The starting design is a 116-residue nanobody (VHH) modelled against a gamma-glutamylcyclotransferase from Gammaproteobacteria. All structures and binding effects described here are computed, and experiments might show something different.

Target sequence: MTIRVAVYGTLKKGLSNAHYLEHAHYLGTDCLTDIVLYDLGPWPGARLEASLGIDVEVYEIDTNQLQQLDELEDYDAIEPRNGMYDRIQIETRFGLAWVYLYLLPVEGRPRICSGGWLPGEGRDHRNMNDMEETTI

Starting nanobody: EVQLVESGGGLVQAGGSLRLFCAASGFTVSDYTMAWLRQAPGKRREWVALIFTDGDTIYADSVKDRFTISRDNAKNTVSLQMNSLKPEDTAIYFCARADGPKYSLWGQGTQVTVSS

Predicted complex (target, then binder):
């Protein structure tokens, strides 16, 4: 069984959680218009909302790697509403891939409608004196 | 040695108030998203409130407008003010540190019991 994941945050190459995917088969990049990112501070969260395109990396993974990602994302397979993230299948240019979706409230969090998440950029492009920031 | 220690739990009557405290050692609370979660008997653990690194807060619908999470950076503590308590708020309350986004550090928990 082929399992794919599309990652947009700390799991991306060179970022703090990239080691979770160091043995996964990297398939390439894609740009997903079905999601938007919210800046949660040290990490982002995606919501199923239309965007101008969010950069993702797509990997082929096994069941053990999926379990490790589920633990990292606080995904509850029995009752997803209890976790910090859910996940859904979204079409990528490599086929259907799992995308983690942030479940907790986003009011007041900066929105990222295009591009991606890099070390410090989510926090750096947010104006701490302007709480009305909605797009970059 | 990093740890979280909760305090302030106890027995309280419905409609009453209680304040929980979470003392952190080995790290600075304002550098992390900090959370309160709770677990009632026979139920799975559920999130209650989070405070982000920039000080913004979010709450579960069941406690919104009754509970307030705050932090005191000088004392390196996080607290949960609980007002208008109901019997369904009875649970063990846990302080936790979210670390990417997994809850990577937990306290031992403090019991809150709300009597009718």
């Amino acid at each position: 069984m082929t399992i794919r994941v599309a990652v947009y945050g700390t799991l991306k190459k060179g970022l703090s959680n990239a080691h979770y995917l160091e043995h996964a088969h990297y398939l390439g990049t894609d740009c997903l218009t079905d999601i938007v990112l919210y800046d949660l501070g040290p990490w982002p969260g995606a919501r199923l909302e239309a965007s101008l395109g969010i950069d993702v990396e797509v990997y082929e993974i096994d069941t053990n790697q999926l379990q490790q990602l589920d633990e990292l994302e606080d995904y509850d397979a029995i009752e997803p509403r209890n976790g910090m993230y859910d996940r859904i299948q979204i079409e990528t240019r490599f086929g259907l891939a799992w995308v983690y979706l942030y479940l907790l409230p986003v009011e007041g969090r900066p929105r990222i409608c295009s591009g991606g998440w890099l070390p410090g950029e989510g926090r750096d492009h947010r104006n701490m004196n302007d709480m009305e920031e909605t797009t970059i | 040695e990093v740890q979280l220690v909760e305090s302030g739990g106890g027995l309280v009557q419905a409609g009453g108030s209680l304040r929980l405290f979470c003392a952190a050692s080995g790290f600075t609370v304002s550098d992390y998203t900090m959370a309160w979660l709770r677990q009632a008997p026979g139920k799975r653990r559920e999130w209650v409130a989070l405070i982000f690194t920039d000080g913004d807060t979010i709450y579960a619908d069941s406690v919104k407008d009754r509970f307030t999470i705050s932090r005191d950076n000088a004392k390196n503590t996080v607290s949960l003010q609980m007002n208008s308590l109901k019997p369904e708020d009875t649970a063990i309350y846990f302080c936790a540190r979210a670390d990417g986004p997994k809850y990577s550090l937990w306290g031992q928990g403090t019991q809150v019991t709300v009597s009718s």

Residues are numbered sequentially along each chain, not by an antibody scheme. The nanobody sits mainly against loops of the target. In CDR3, P101 nestles among target W43, L72, E73, M84 and Y85, while A98 meets W43 and Y103 meets D74 and M84. The backbones of G100 and K102 hydrogen-bond to target N17 and L72, respectively.

In CDR2, D54 and D56 form salt bridges with target R109, F52 lies against L40 and R109, and T53 touches P42. I58 and framework W47 cover target L104 and P105, and framework R44 pairs with target D76 and rests against I78. Each design below is one substitution in the incumbent, the best sequence up to that point, and is compared with it.

## Design 1: I58V

With I58V, predicted affinity falls sharply. In the incumbent, this CDR2 isoleucine lies against target L104 and P105, whereas the variant cannot be placed on the target with confidence. Valine is also hydrophobic and β-branched but is one carbon shorter, which suggests that the patch needs a close fit.

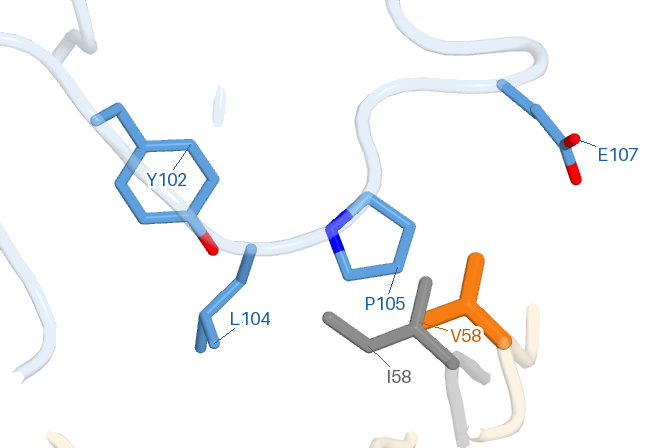
I58V near target Y102, L104, P105 and E107, with the old side chain in gray, the new one in orange and target residues in blue. Throughout, dashed lines are the polar contacts of just the one model drawn; a bond that most other predictions lack is treated as absent in the text.

## Design 2: Y103F

Y103F is predicted to be severely damaging. The CDR3 tyrosine rests against target D74 and M84, and without its hydroxyl no reliable binding mode emerges. A polar tip may suit the neighbourhood of D74, but the tyrosine shows no hydrogen bond to the target, so the contacts do not explain so large a loss.

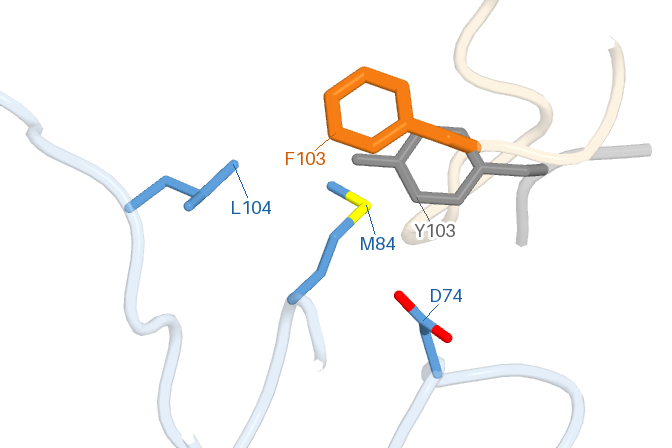
Y103F beside target D74, M84 and L104.

## Design 3: G100Q

G100Q is inferior by the score. In CDR3, glycine hydrogen-bonds to target N17 through its backbone; glutamine bonds to both N17 and T10 and leans on W43. Elsewhere, binder T53 loses touch with target P42. The added contacts bring no net benefit, perhaps because the loop needs glycine's backbone freedom or because burying an amide costs more than its bonds return.

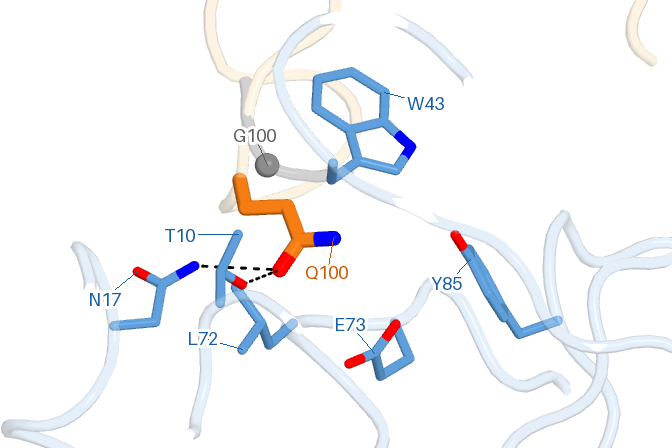
G100Q among target T10, N17, W43, L72, E73 and Y85.

## Design 4: P101T

Predicted affinity decreases steeply with P101T. Proline occupies the pocket lined by target W43, L72, E73, M84 and Y85, while the threonine variant has no dependable placement. Losing the ring probably loosens CDR3, and a hydroxyl may be a poor match for the pocket's aromatic and aliphatic walls.

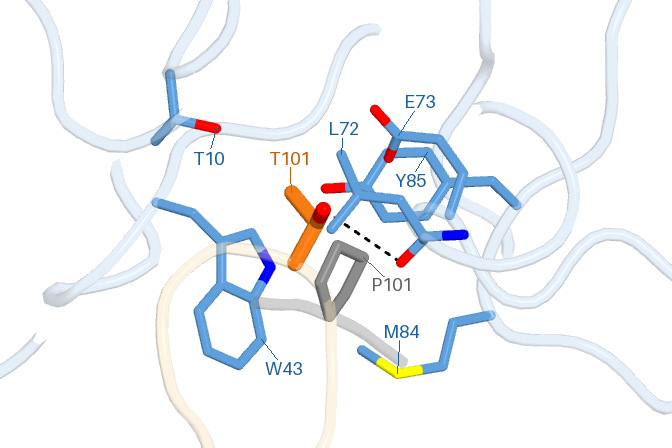
P101T surrounded by target T10, W43, L72, E73, M84 and Y85.

## Design 5: F52S

F52S is far inferior by the score. The CDR2 phenylalanine lies against target L40 and R109, and with serine the arrangement of the complex becomes uncertain. A small polar side chain presumably cannot replace the broad face that an aromatic ring offers to a leucine and an arginine.

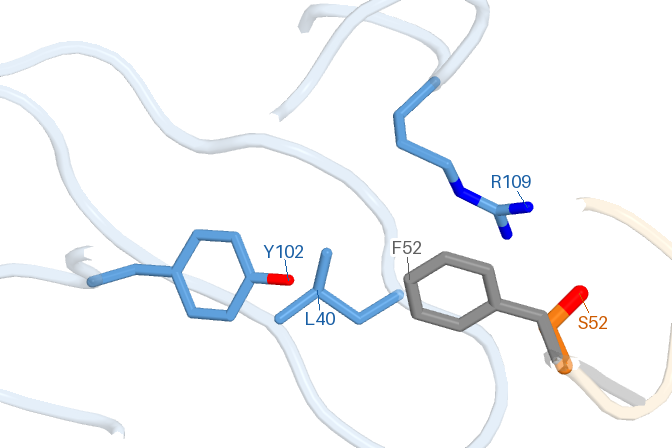
F52S overlaid on the earlier design's pose, with target L40, Y102 and R109.

## Design 6: D56I

With D56I, predicted affinity rises. This CDR2 position trades a salt bridge to target R109 for nonpolar contact with the same residue, while binder F52 loses its contact with L40 and T53 its contact with P42. Arginine has a hydrocarbon stem as well as a charged tip. With binder D54 available to pair with the charge, covering the stem may be worth more than a second carboxylate. D56I is carried forward in the new incumbent.

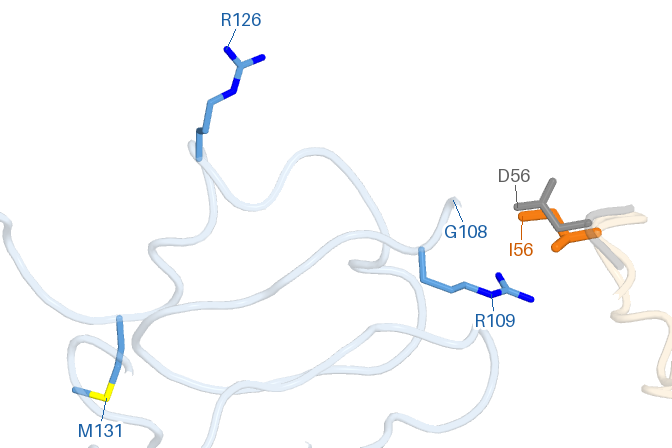
D56I alongside target G108, R109, R126 and M131.

## Design 7: I58F

I58F is predicted to be highly damaging. Isoleucine's contact with target L104 and P105 gives way to a complex that cannot be modelled reliably. Since both the smaller valine and the larger phenylalanine fare badly, shape appears to matter here more than hydrophobicity alone.

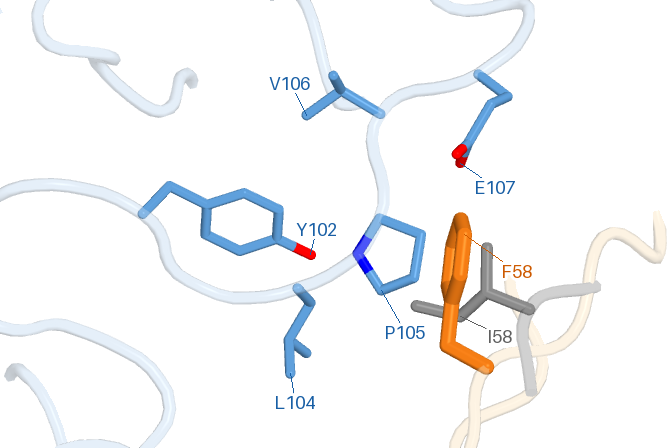
I58F next to target Y102, L104, P105, V106 and E107.

## Design 8: P101G

For P101G, predicted affinity falls a long way, and no trustworthy pose is found. Glycine removes the ring that sits among target W43, L72, M84 and their neighbours. It adds no polar side chain, so the likely problem it shares with threonine is the loss of proline's shape and rigidity.

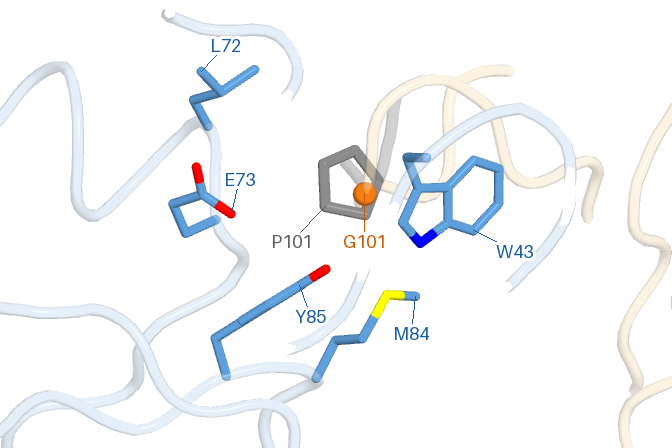
P101G amid target W43, L72, E73, M84 and Y85.

## Design 9: T53D

T53D is predicted to be tolerated, with essentially no change. In the incumbent, this CDR2 threonine only grazes target P42; aspartate instead forms a salt bridge with R123. An ion pair at the rim of an interface competes with water, which may explain the lack of gain. The incumbent keeps T53.

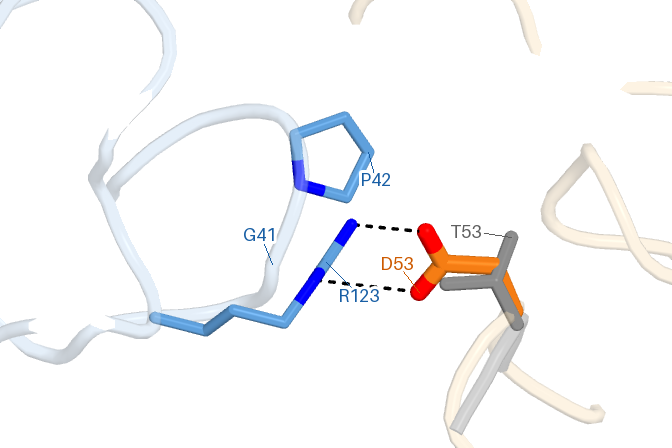
T53D near target G41, P42 and R123.

## Design 10: P101F

P101F is much inferior by the score. Where proline fits against target W43, L72, E73, M84 and Y85, phenylalanine leaves the binding mode unresolved. Its ring may be too bulky and, like threonine and glycine, it cannot restrain the backbone as proline does.

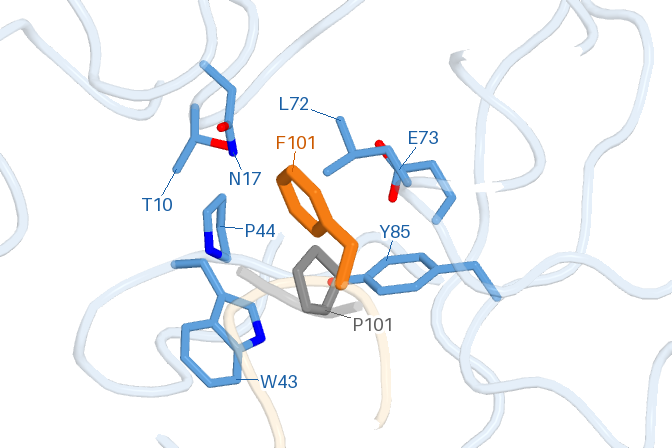
P101F with target T10, N17, W43, P44, L72, E73 and Y85.

## Design 11: T33W

With T33W, predicted affinity decreases greatly. In the incumbent, this CDR1 threonine touches target W43, and tryptophan extends the contact to L40, P42 and M84. However, binder L50 loses its hold on target L104, and I56 its hold on R109. The large indole seems to act as a wedge, gaining local contact while displacing CDR2.

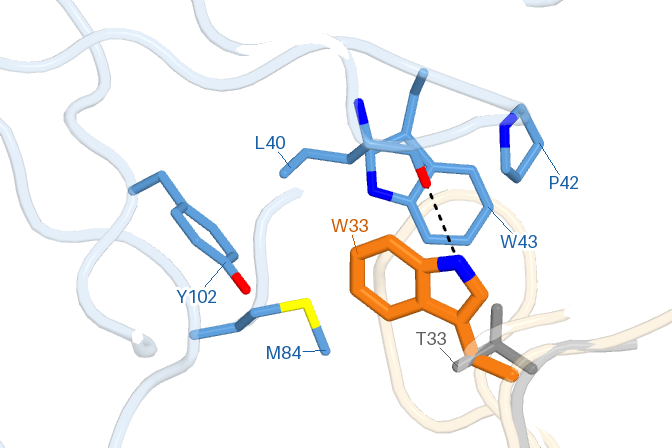
T33W among target L40, P42, W43, M84 and Y102.

## Design 12: F52R

F52R is predicted to be strongly damaging. The incumbent's phenylalanine rests against target R109, and the arginine variant has no convincing pose. Repulsion between the two positive charges may contribute, but neutral serine also fares badly, so loss of the hydrophobic ring is the simpler shared explanation.

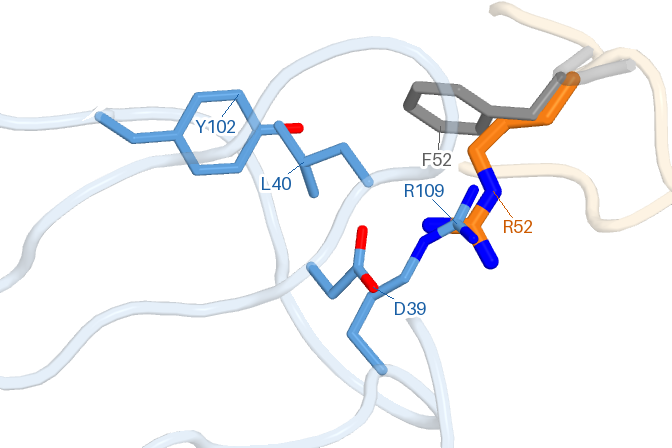
F52R superimposed on the earlier design's pose, with target D39, L40, Y102 and R109.

## Design 13: T33V

Predicted affinity increases with T33V. Valine keeps threonine's contact with target W43 and adds one with P42. The two side chains are nearly the same size, with a methyl in place of the hydroxyl, so the gain plausibly comes from a better match to the nonpolar rings without crowding. The new incumbent carries T33V together with D56I.

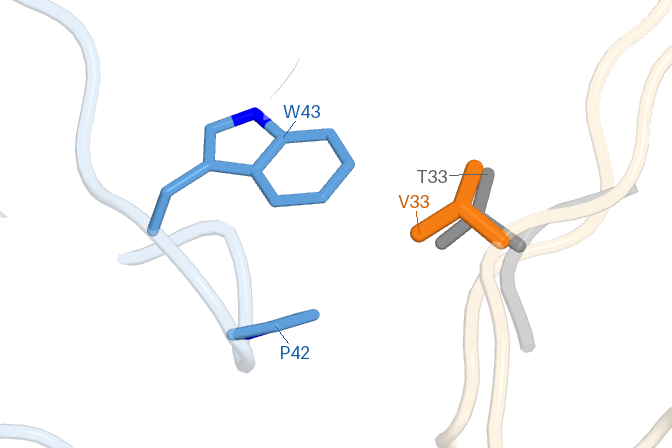
T33V beside target P42 and W43.

## Design 14: V33A

For V33A, predicted affinity falls. Valine reaches target P42 and W43, whereas alanine only brushes W43, and binder L50 also loses contact with target L104. Taken with the threonine and tryptophan results, this suggests that position 33 needs a nonpolar side chain just large enough to fill the space. V33 stays.

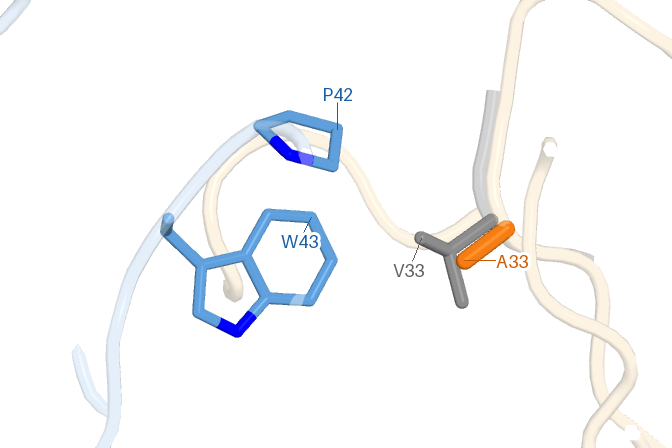
V33A facing target P42 and W43.

## Design 15: T53V

T53V is about level with the incumbent by the score. Threonine makes only a glancing contact with target P42, and valine makes equally faint ones with P42 and R123. The exchange that helps at position 33 has no clear effect here, probably because this side chain is hardly engaged. It is not adopted.

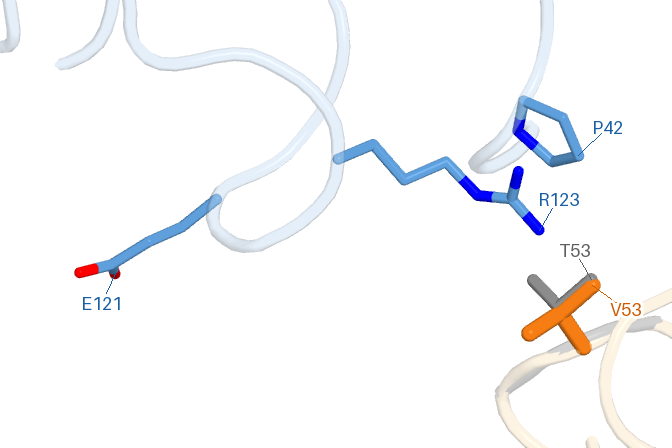
T53V near target P42, E121 and R123.

## Design 16: D54L

With D54L, predicted affinity decreases drastically. This CDR2 aspartate forms a salt bridge with target R109, and the leucine variant cannot be positioned with any certainty. With isoleucine already at position 56, the substitution removes R109's remaining acidic partner, which may be why a hydrophobic replacement helps there but harms here. A role for D54 in shaping the loop is also possible.

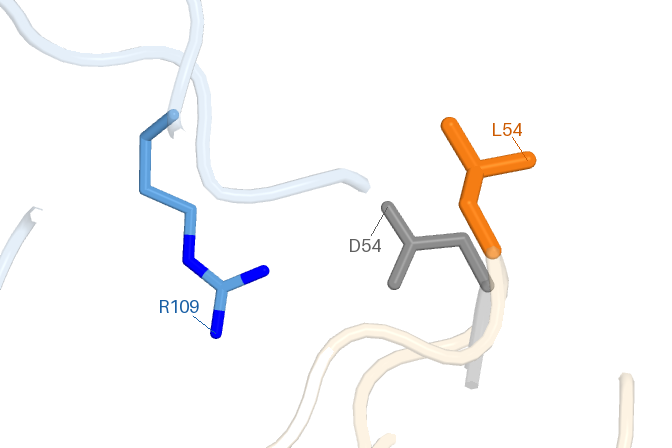
D54L next to target R109.

## Design 17: Y59R

Y59R leaves predicted affinity about the same. The CDR2 tyrosine only skims target P105, and arginine makes no lasting contact with the target. Unlike its neighbour I58, this position appears to contribute little to the interface. Y59 is retained.

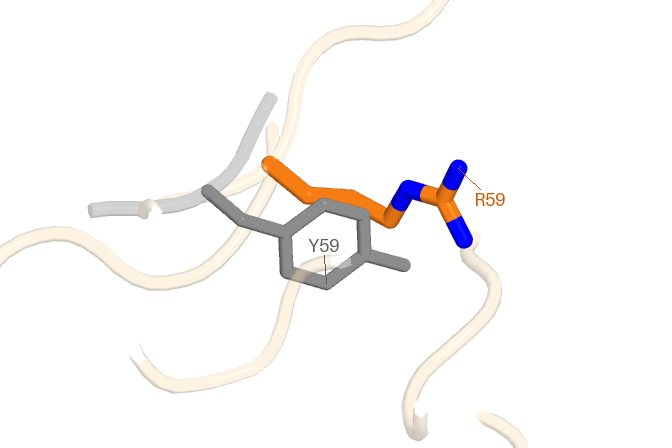
Y59R, with no target residue close enough to be drawn.

## The resulting design

The best design overall is T33V/D56I. It is far superior to the starting design by the score, and its interface is predicted with confidence. The CDR3 hydrogen bonds and the R44 and D54 salt bridges persist, and binder F52 again contacts target L40 as well as R109.

Final nanobody: EVQLVESGGGLVQAGGSLRLFCAASGFTVSDYVMAWLRQAPGKRREWVALIFTDGITIYADSVKDRFTISRDNAKNTVSLQMNSLKPEDTAIYFCARADGPKYSLWGQGTQVTVSS

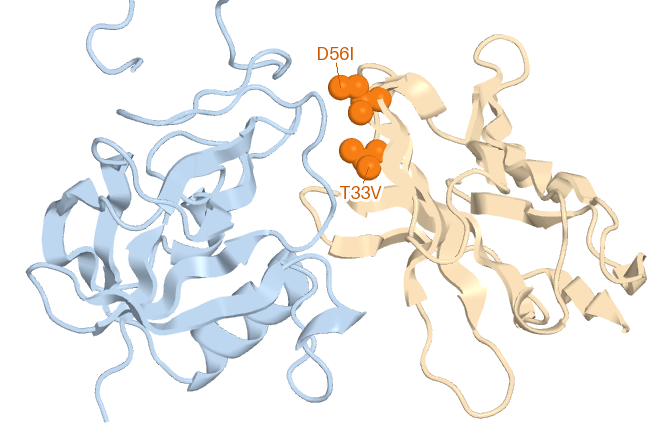
The final complex, with the target in pale blue, the binder in pale orange and the side chains that differ from the start as orange spheres.

## What the target wants from a binder

The predictions favor closely fitted side chains over simply more contacts. In CDR3, they favor proline at 101 for the pocket around target W43, L72 and M84, glycine at 100, and tyrosine rather than phenylalanine at 103. Target P42 and W43 are best met by a compact nonpolar residue at binder position 33, with valine preferred among those tried. Target L104 and P105 are best met by isoleucine at 58.

Around target R109, the predictions favor a division of labour: an aromatic ring at binder position 52, an aspartate at 54 for the charge, and an isoleucine at 56 for nonpolar contact. Binder R44, W47, L50, A98 and K102 also contact the target, but their preferences are untested. Positions 53 and 59 accept the substitutions tried without benefit.

The predictions disfavor replacing P101, resizing I58, too much or too little bulk at 33, a polar or positive residue at 52, and loss of the remaining acid beside R109. New hydrogen bonds or peripheral salt bridges are not, by themselves, enough to raise predicted affinity.